# Designing a minibinder for a CheW-like domain

How can a small helical protein cover oily side chains while satisfying the charges and backbone groups beside them? That is the problem posed by this largely β-strand site on a CheW-like domain-containing protein from Jeotgalibaca. All structures and outcomes here are computed, and none comes from an experiment.

Target sequence: MEQFILFEANTQKIALPIQVVERIIEFDKGIAIPDTSDYLMGLHRYNDENLVLIDMNMRLFKTPIQATEDSKIIVVDWKDKKLGLAVDQVTTVQRFESNPNQKQSDENKTKYIVETFQLNDEIILHLDVEQLFQDEASNEIMIVLAK

Starting binder: MKPHEFVDMIYDEFDARGITDDEALASEVGRRARERGYDKGDLDFAKLILAYEYGVDEDLAEEVLFR

Modelled complex:
């Protein structure tokens, strides 16, 4: 059984392995970054480094986060760097039996969804942050972090 | 140190010494977290770990961590 942090983006419950989470901080829009993808919300100064902030509502559902007092930034490990995931709220920590070798349907074209869990009749998406930002997205984020 | 590793470490210290007082555990987590400069979001995460991993009453953890 692996331990997961659960959060919400646009009412969808999402799980991340707790091992990839560095910390949770209060929501901050950061400093806007011109000429970047719509989900790159901004830059935030973090531990003497820049932290790229990702609007998870925009990335997954094409609608910008509407920040409230419940909104958080989840700081996660990504390719030996850190990303800040802006989310609507962090809800709980839960253990699930993770079975990533379990065959997904061939019709599932969303590679960053590793599997789904069920809790209280709700579907929870286990996301892989590295798969979420591959190829051109990875290159864009790396260029922004290098500045 | 990541917040879950931080809470786990303090729990392990208490467990090794046979200390089972939930308020004492939450108080020590809160004290060390503030020394490290953890903010409200990090304390919220620590509360979740104490409550859901270690069985500390969530209202007690909230009260102690945010006092």
């Amino acid at each position: 059984m692996e331990q997961f942090i659960l959060f919400e983006a646009n009412t969808q419950k999402i799980a991340l392995p707790i091992q990839v989470v560095e910390r949770i901080i209060e929501f901050d829009k950061g400093i806007a970054i011109p000429d970047t993808s719509d989900y790159l919300m901004g830059l935030h100064r973090y531990n003497d480094e820049n932290l790229v902030l990702i609007d998870m509502n925009m990335r997954l559902f094409k609608t910008p986060i509407q920040a409230t007092e419940d909104s958080k930034i989840i700081v996660v490990d990504w390719k030996d760097k850190k990303l800040g995931l802006a989310v609507d709220q962090v809800t709980t920590v839960q253990r699930f039996e993770s079975n990533p070798n379990q065959k997904q349907s061939d019709e599932n074209k969303t590679k960053y969804i590793v599997e789904t869990f069920q809790l209280n009749d709700e579907i929870i998406l286990h996301l892989d942050v590295e798969q979420l930002f591959q190829d051109e997205a990875s290159n864009e984020i790396m260029i922004v972090l290098a500045k | 140190m990541k917040p879950h590793e931080f809470v786990d470490m303090i729990y392990d210290e208490f467990d090794a010494r046979g200390i089972t007082d939930d308020e004492a555990l939450a108080s020590e987590v809160g004290r060390r977290a503030r020394e490290r400069g953890y903010d409200k979001g990090d304390l919220d995460f620590a509360k979740l770990i104490l409550a859901y991993e270690y069985g500390v009453d969530e209202d007690l953890a909230e009260e102690v961590l945010f006092r």

The 67-residue binder meets the target through its N-terminus and third helix. Each step edits the current lead, initially this starting binder, and is compared with it.

## Step 1

Problem: What does p.Leu48Tyr, in helix 3, do?

Solution: It is predicted to be neutral. Leucine rests on target Thr92, while tyrosine spreads across Thr91 to Val93 and hydrogen-bonds to the Thr91 backbone. Binder Pro3 leaves target Arg23, perhaps offsetting the gain. The edit is not kept.

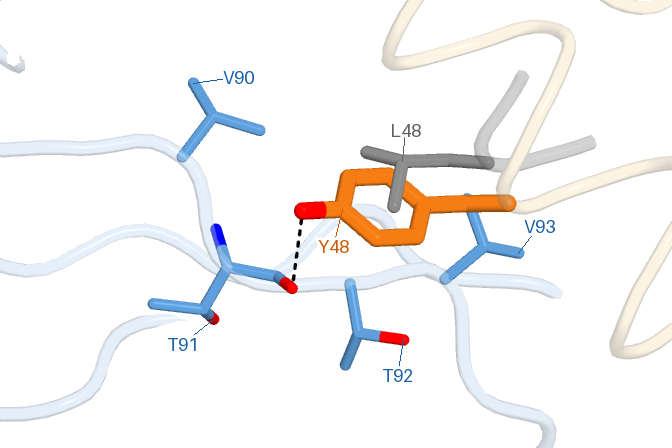
The p.Leu48Tyr edit beside target Val90 to Val93, with the old side chain gray, the new one orange and target residues blue, as in all close-ups. In every panel, a dashed line is a polar contact in that particular model; the text follows the consensus of the predictions, so the two can differ.

## Step 2

Problem: How does N-terminal p.Lys2Asp fare with p.Ile49Val in helix 3?

Solution: The pair is predicted to be deleterious and is dropped. Lys2 forms a salt bridge with target Asp77, and Ile49 touches target Val93, but the variant has no reliable placement. Charge repulsion is plausible, though the edits cannot be separated.

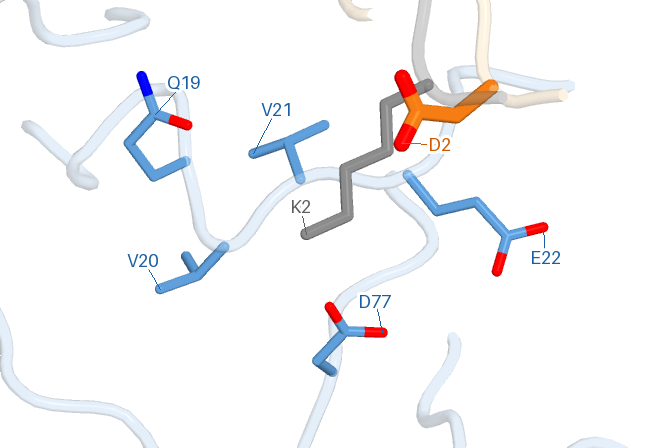
The p.Lys2Asp edit near target Gln19 to Glu22 and Asp77.

## Step 3

Problem: What follows from p.Lys40Arg and p.Glu53Met, both in helix 3?

Solution: They are predicted to be tolerated, without improving on the current lead, which stays. Methionine exchanges glutamate's hydrogen bond to target Gln3 and salt bridge to Arg95 for packing on Gln3 and Val93 to Arg95. Arginine only grazes target Glu26, where lysine makes firmer contact.

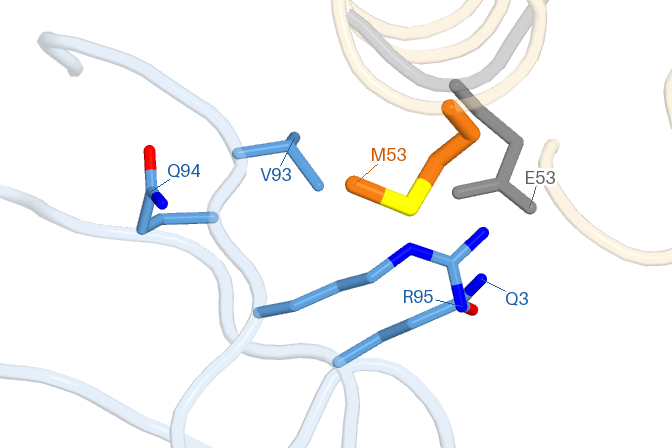
The p.Glu53Met edit with target Gln3 and Val93 to Arg95.

## Step 4

Problem: What about p.Asp8Ala in helix 1 with p.Tyr52His in helix 3?

Solution: This combination is predicted to strengthen binding and becomes the current lead. Tyrosine merely brushes target Thr92 and Val93, whereas the smaller histidine hydrogen-bonds to Thr92. That bond may explain the gain. Binder position 8 makes no lasting contact either way, but an indirect contribution remains possible.

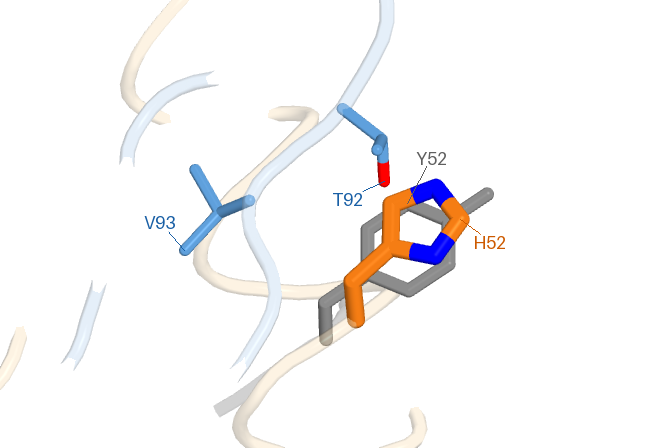
The p.Tyr52His edit beside target Thr92 and Val93.

## Step 5

Problem: With binder His52 present, what does p.Leu48Tyr do?

Solution: The edit is again predicted to be neutral and is left out. Tyrosine keeps leucine's packing on target Thr91 and Thr92, reaches Val93 and bonds to the Thr91 backbone. Covering more surface brings no evident advantage.

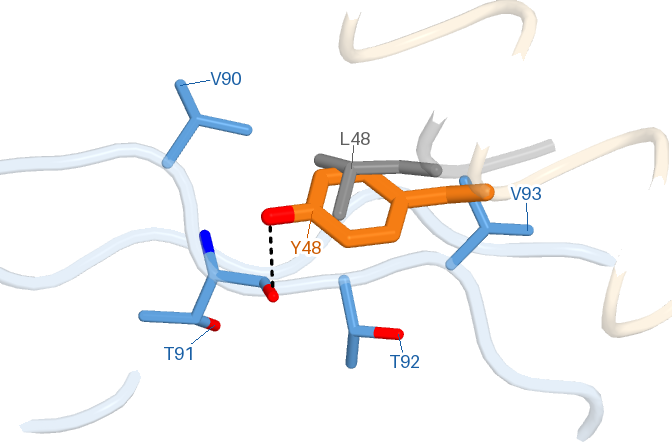
The p.Leu48Tyr edit along target Val90 to Val93.

## Step 6

Problem: How do p.Lys2Pro and p.His52Phe fare together?

Solution: They are predicted to weaken binding and are discarded. Proline touches target Glu22 but lacks lysine's salt bridge to Asp77 and hydrogen bond to the Gln19 backbone. Phenylalanine lies on target Thr92 and Val93 but cannot supply histidine's side-chain hydrogen bond. Either polar loss could be responsible.

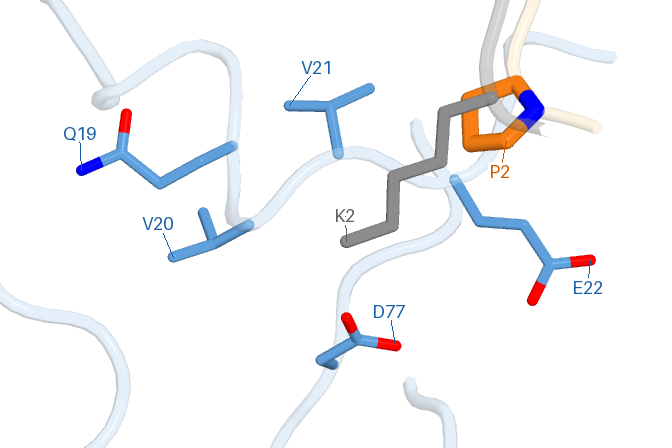
The p.Lys2Pro edit near target Gln19 to Glu22 and Asp77.

## Step 7

Problem: What happens when p.Lys2Arg and p.Glu53Asp conserve both charges?

Solution: The pair is predicted to be damaging, so the current lead stands. No dependable binding mode emerges to replace the salt bridges from Lys2 to target Asp77 and Glu53 to target Arg95. Side-chain shape or reach may matter at one or both positions.

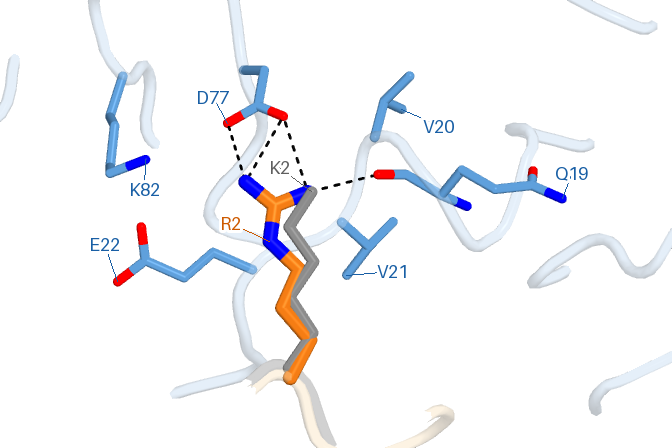
The p.Lys2Arg edit with target Gln19 to Glu22, Asp77 and Lys82.

## Step 8

Problem: What does p.Lys2Glu do alone?

Solution: It is predicted to be highly deleterious and is rejected. Lysine's links to target Asp77 and the Gln19 backbone give way to an uncertain placement. A carboxylate cannot donate that hydrogen bond and probably repels target Asp77 and Glu22.

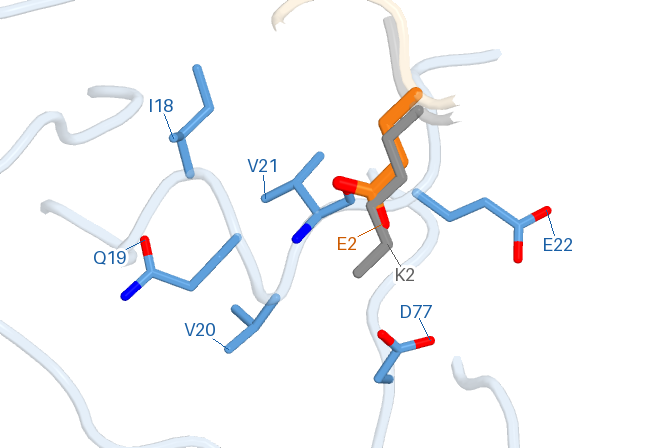
The p.Lys2Glu edit near target Ile18 to Glu22 and Asp77.

## Step 9

Problem: What is the effect of p.Asp42Thr, early in helix 3?

Solution: The edit is predicted to be beneficial and joins the current lead. Aspartate forms a salt bridge with target Arg23 and bonds to the Ile24 backbone, while threonine only skims Glu22 and Arg23. Binder Asp39 takes over the salt bridge, and binder His4 gains target Gln19. The benefit may come from this rearrangement, since threonine's own contacts do not explain it.

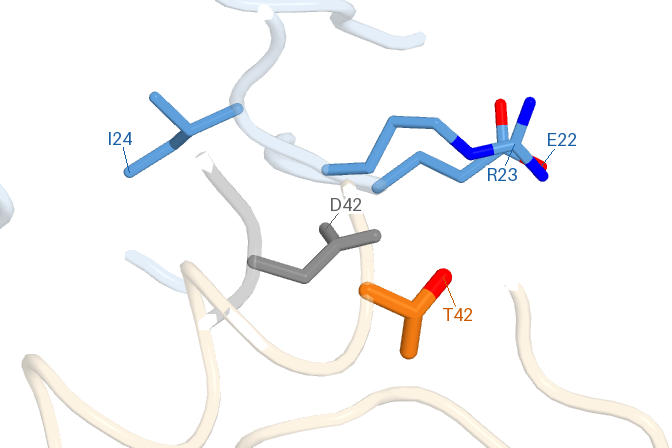
The p.Asp42Thr edit beside target Glu22, Arg23 and Ile24.

## Step 10

Problem: How does p.Glu53Met behave by itself?

Solution: It is predicted to weaken binding greatly and is not adopted. Methionine touches target Gln3, Val93 and Arg95 but gives up the Gln3 hydrogen bond and Arg95 salt bridge. These polar partners may matter more now than in step 3, where both the background and the accompanying edit differ.

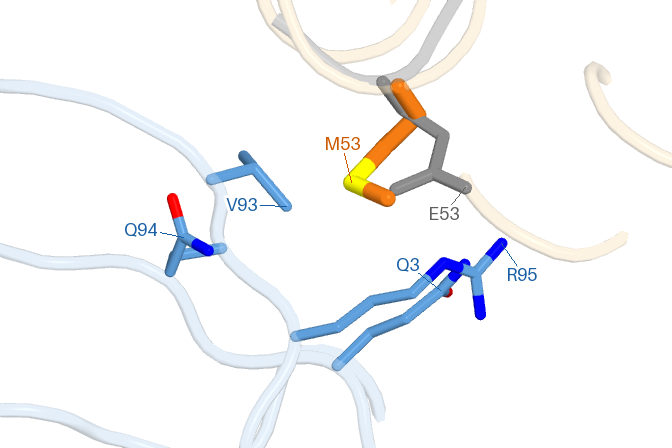
The p.Glu53Met edit among target Gln3 and Val93 to Arg95.

## Step 11

Problem: What comes of p.His4Lys in helix 1 plus p.Lys40Arg?

Solution: Together they are predicted to be very damaging, and neither is kept. Lysine preserves histidine's packing on target Ile18 and Gln19, while position 40 loses its faint contact with target Glu26. Binder Leu48 also leaves target Ile5. These modest shifts do not clearly explain so large a loss.

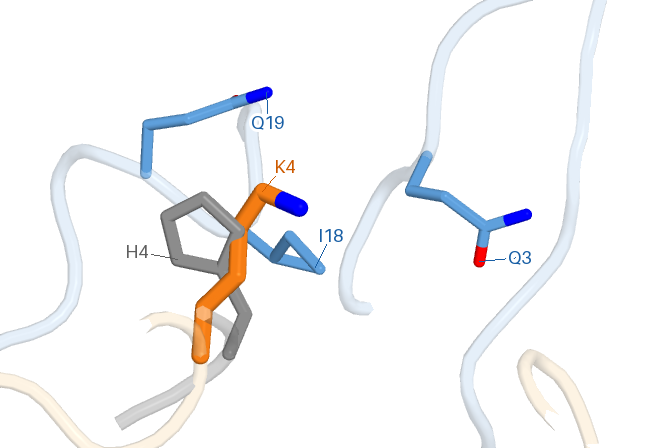
The p.His4Lys edit with target Gln3, Ile18 and Gln19.

## Step 12

Problem: How does helix 3 respond to p.Leu48Phe with p.His52Asn?

Solution: The pair is predicted to be strongly deleterious and is set aside. Phenylalanine adds target Ile24, Val90 and Thr91 to leucine's partners, and asparagine retains histidine's hydrogen bond to target Thr92. The contacts offer no explanation, and neither edit can be singled out.

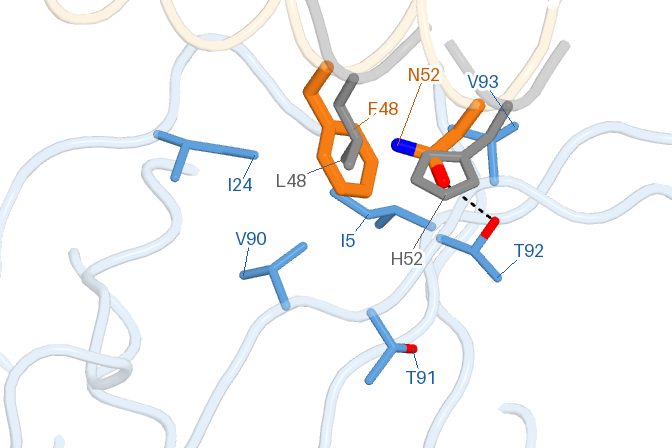
The p.Leu48Phe and p.His52Asn edits with target Ile5, Ile24 and Val90 to Val93.

## Step 13

Problem: With binder Thr42 present, what does p.Leu48Tyr do?

Solution: Here it is predicted to weaken binding sharply, so leucine stays. Tyrosine abandons leucine's partners, target Ile5, Thr92 and Val93, for Ile24 and Val90. Given its earlier neutrality, room for the ring seems to depend on the surrounding interface.

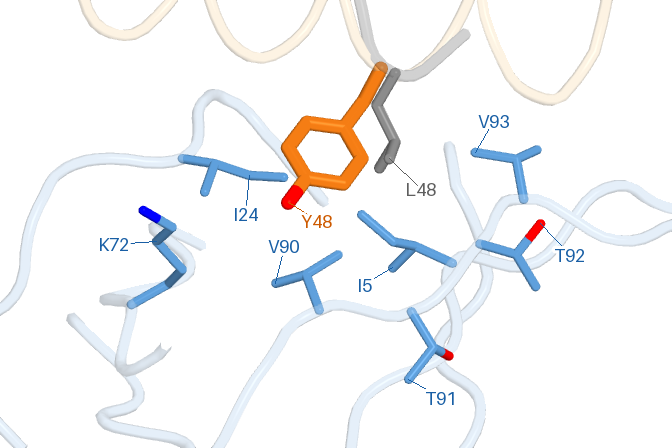
The p.Leu48Tyr edit with target Ile5, Ile24, Lys72 and Val90 to Val93.

## Step 14

Problem: What does p.His4Arg do alone?

Solution: The edit is predicted to be severely damaging and is dropped. Arginine keeps histidine's contact with target Ile18 but loses Gln19. The binder shifts, breaking the salt bridge from its Asp39 to target Arg23. A long cation may fit here less well than a compact ring.

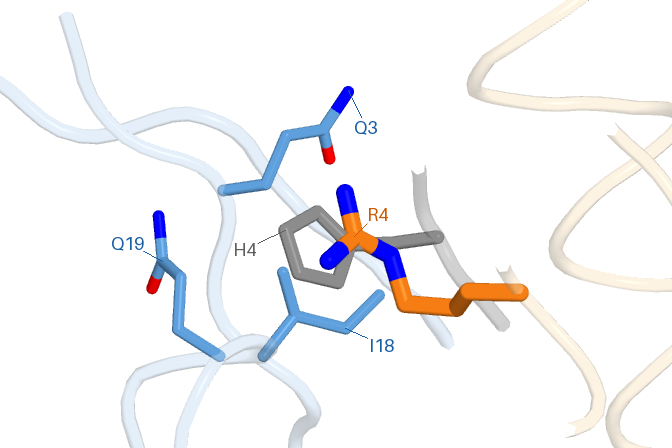
The p.His4Arg edit near target Gln3, Ile18 and Gln19.

## Step 15

Problem: How do p.Phe45Ile and p.Glu53Arg, both in helix 3, fare?

Solution: They are predicted to weaken binding substantially and are rejected. The variant finds no reliable position. Isoleucine may underfill the patch that phenylalanine covers, including target Ile5, Ile18, Val21 and Ile24. Arginine may also repel target Arg95, glutamate's salt-bridge partner.

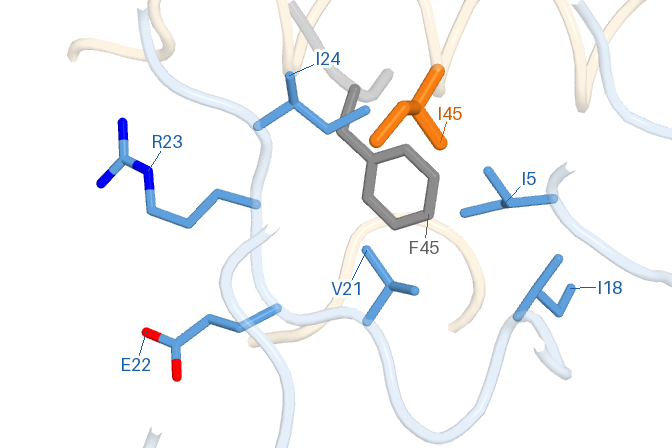
The p.Phe45Ile edit with target Ile5, Ile18 and Val21 to Ile24.

## Step 16

Problem: What about p.His4Tyr with p.Asp39Phe, in the loop before helix 3?

Solution: This pair is predicted to be highly damaging and is not retained. His4 rests on target Ile18 and Gln19, and Asp39 pairs with target Arg23, but the variant's placement is unresolved. Extra bulk at either position is a possible cause.

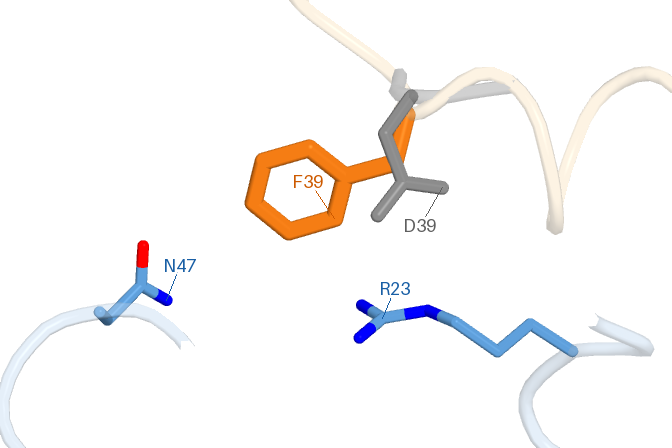
The p.Asp39Phe edit near target Arg23 and Asn47, with the designs superimposed.

## Step 17

Problem: What results from p.Gly41Arg, early in helix 3, with p.Phe45Ile?

Solution: The edits are predicted to be very deleterious, leaving the current lead unchanged. Again no trustworthy complex emerges. Gly41 bonds backbone to backbone with target Ile24, an approach that arginine might obstruct. Loss of the binder's Phe45 ring, shared with step 15, is also suspect but never tested alone.

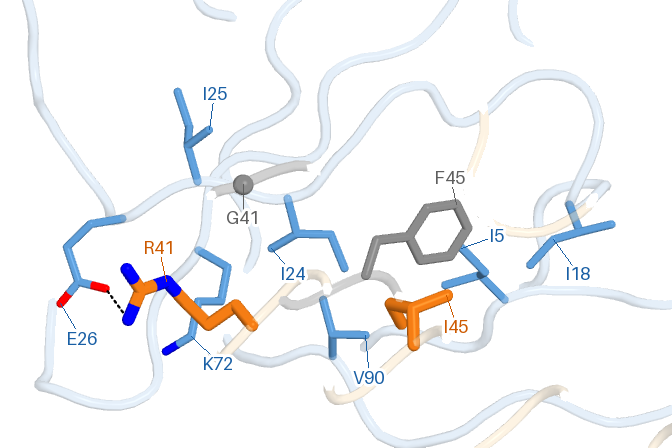
The p.Phe45Ile and p.Gly41Arg edits with target Ile5, Ile18, Ile24 to Glu26, Lys72 and Val90.

## Step 18

Problem: What does p.Asp39Ser do alone?

Solution: It is predicted to be advantageous and enters the current lead. Aspartate's salt bridge to target Arg23 gives way to a serine hydrogen bond with the Ile24 backbone. Binder Thr42 replaces Gly41 as Ile24's backbone partner and settles against Arg23. A small hydroxyl side chain may let the binder fit this strand more closely.

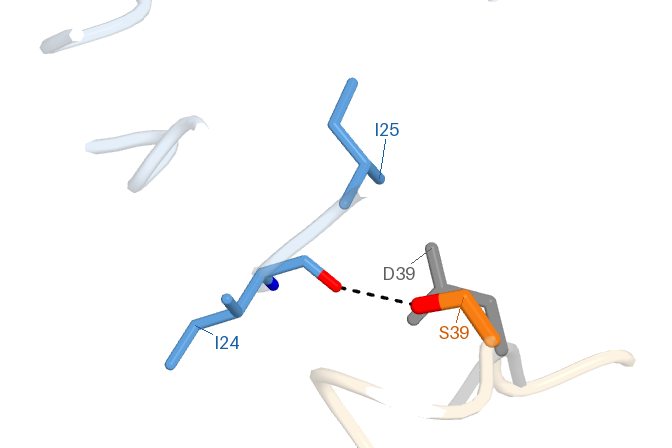
The p.Asp39Ser edit beside target Ile24 and Ile25, with the designs superimposed.

## Step 19

Problem: With binder Ser39 present, what does p.Leu48Tyr do?

Solution: The edit is predicted to be strongly deleterious and is left out. Tyrosine adds target Thr91 to leucine's Thr92 and Val93 contacts, but binder His52 loses hydrogen bonds to target Gln3 and the Val93 backbone. The ring may disturb this neighbour one helical turn away.

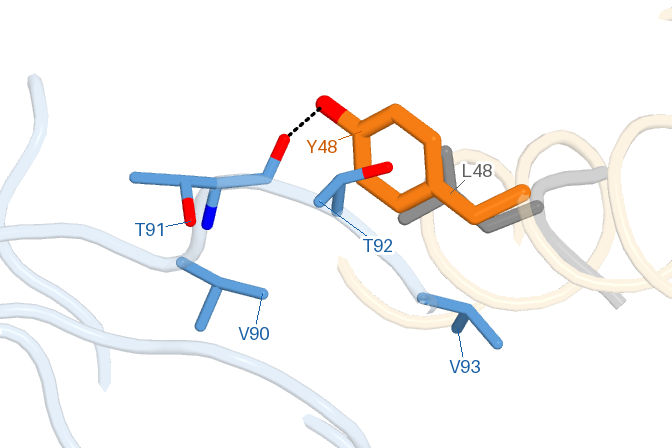
The p.Leu48Tyr edit against target Val90 to Val93.

## The resulting design

The best design comes from step 18 and carries p.Asp8Ala, p.Asp39Ser, p.Asp42Thr and p.Tyr52His. It is predicted to bind far better than the starting binder, with a confidently modelled interface.

Final binder: MKPHEFVAMIYDEFDARGITDDEALASEVGRRARERGYSKGTLDFAKLILAHEYGVDEDLAEEVLFR

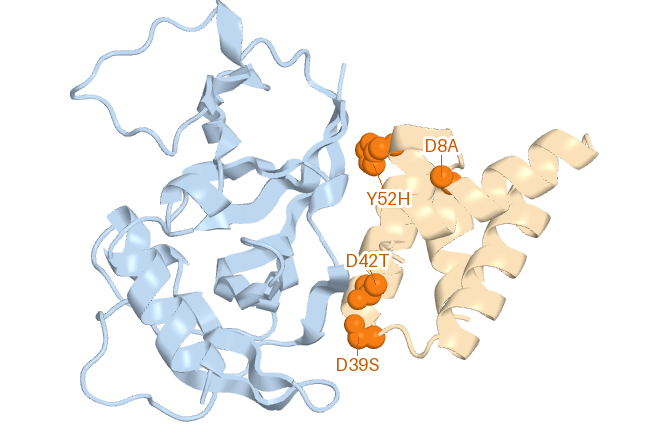
The final complex, with the target pale blue, the binder pale orange and side chains that differ from the start as orange spheres.

## What this target wants

The predictions favor a nonpolar centre with precisely placed polar groups around it. Binder Phe45 covers target Ile5, Ile18, Val21, Ile24 and Val93, while Leu48 rests on Thr92 and Val93. An aromatic ring at position 48 brings no predicted gain and can cost a great deal.

Along the target strands, the predictions favor compact hydrogen-bonding residues: binder Ser39 and Thr42 at the Ile24 backbone, and binder His52 at Thr92 and Val93. A salt bridge to target Arg23 appears dispensable.

At the edges, they favor binder Lys2 facing target Asp77, His4 on target Ile18 and Gln19, and Glu53, although its final contact is only packing on target Gln3. They disfavor an acid at binder position 2, a long cation at 4 and, once Thr42 is present, methionine at 53.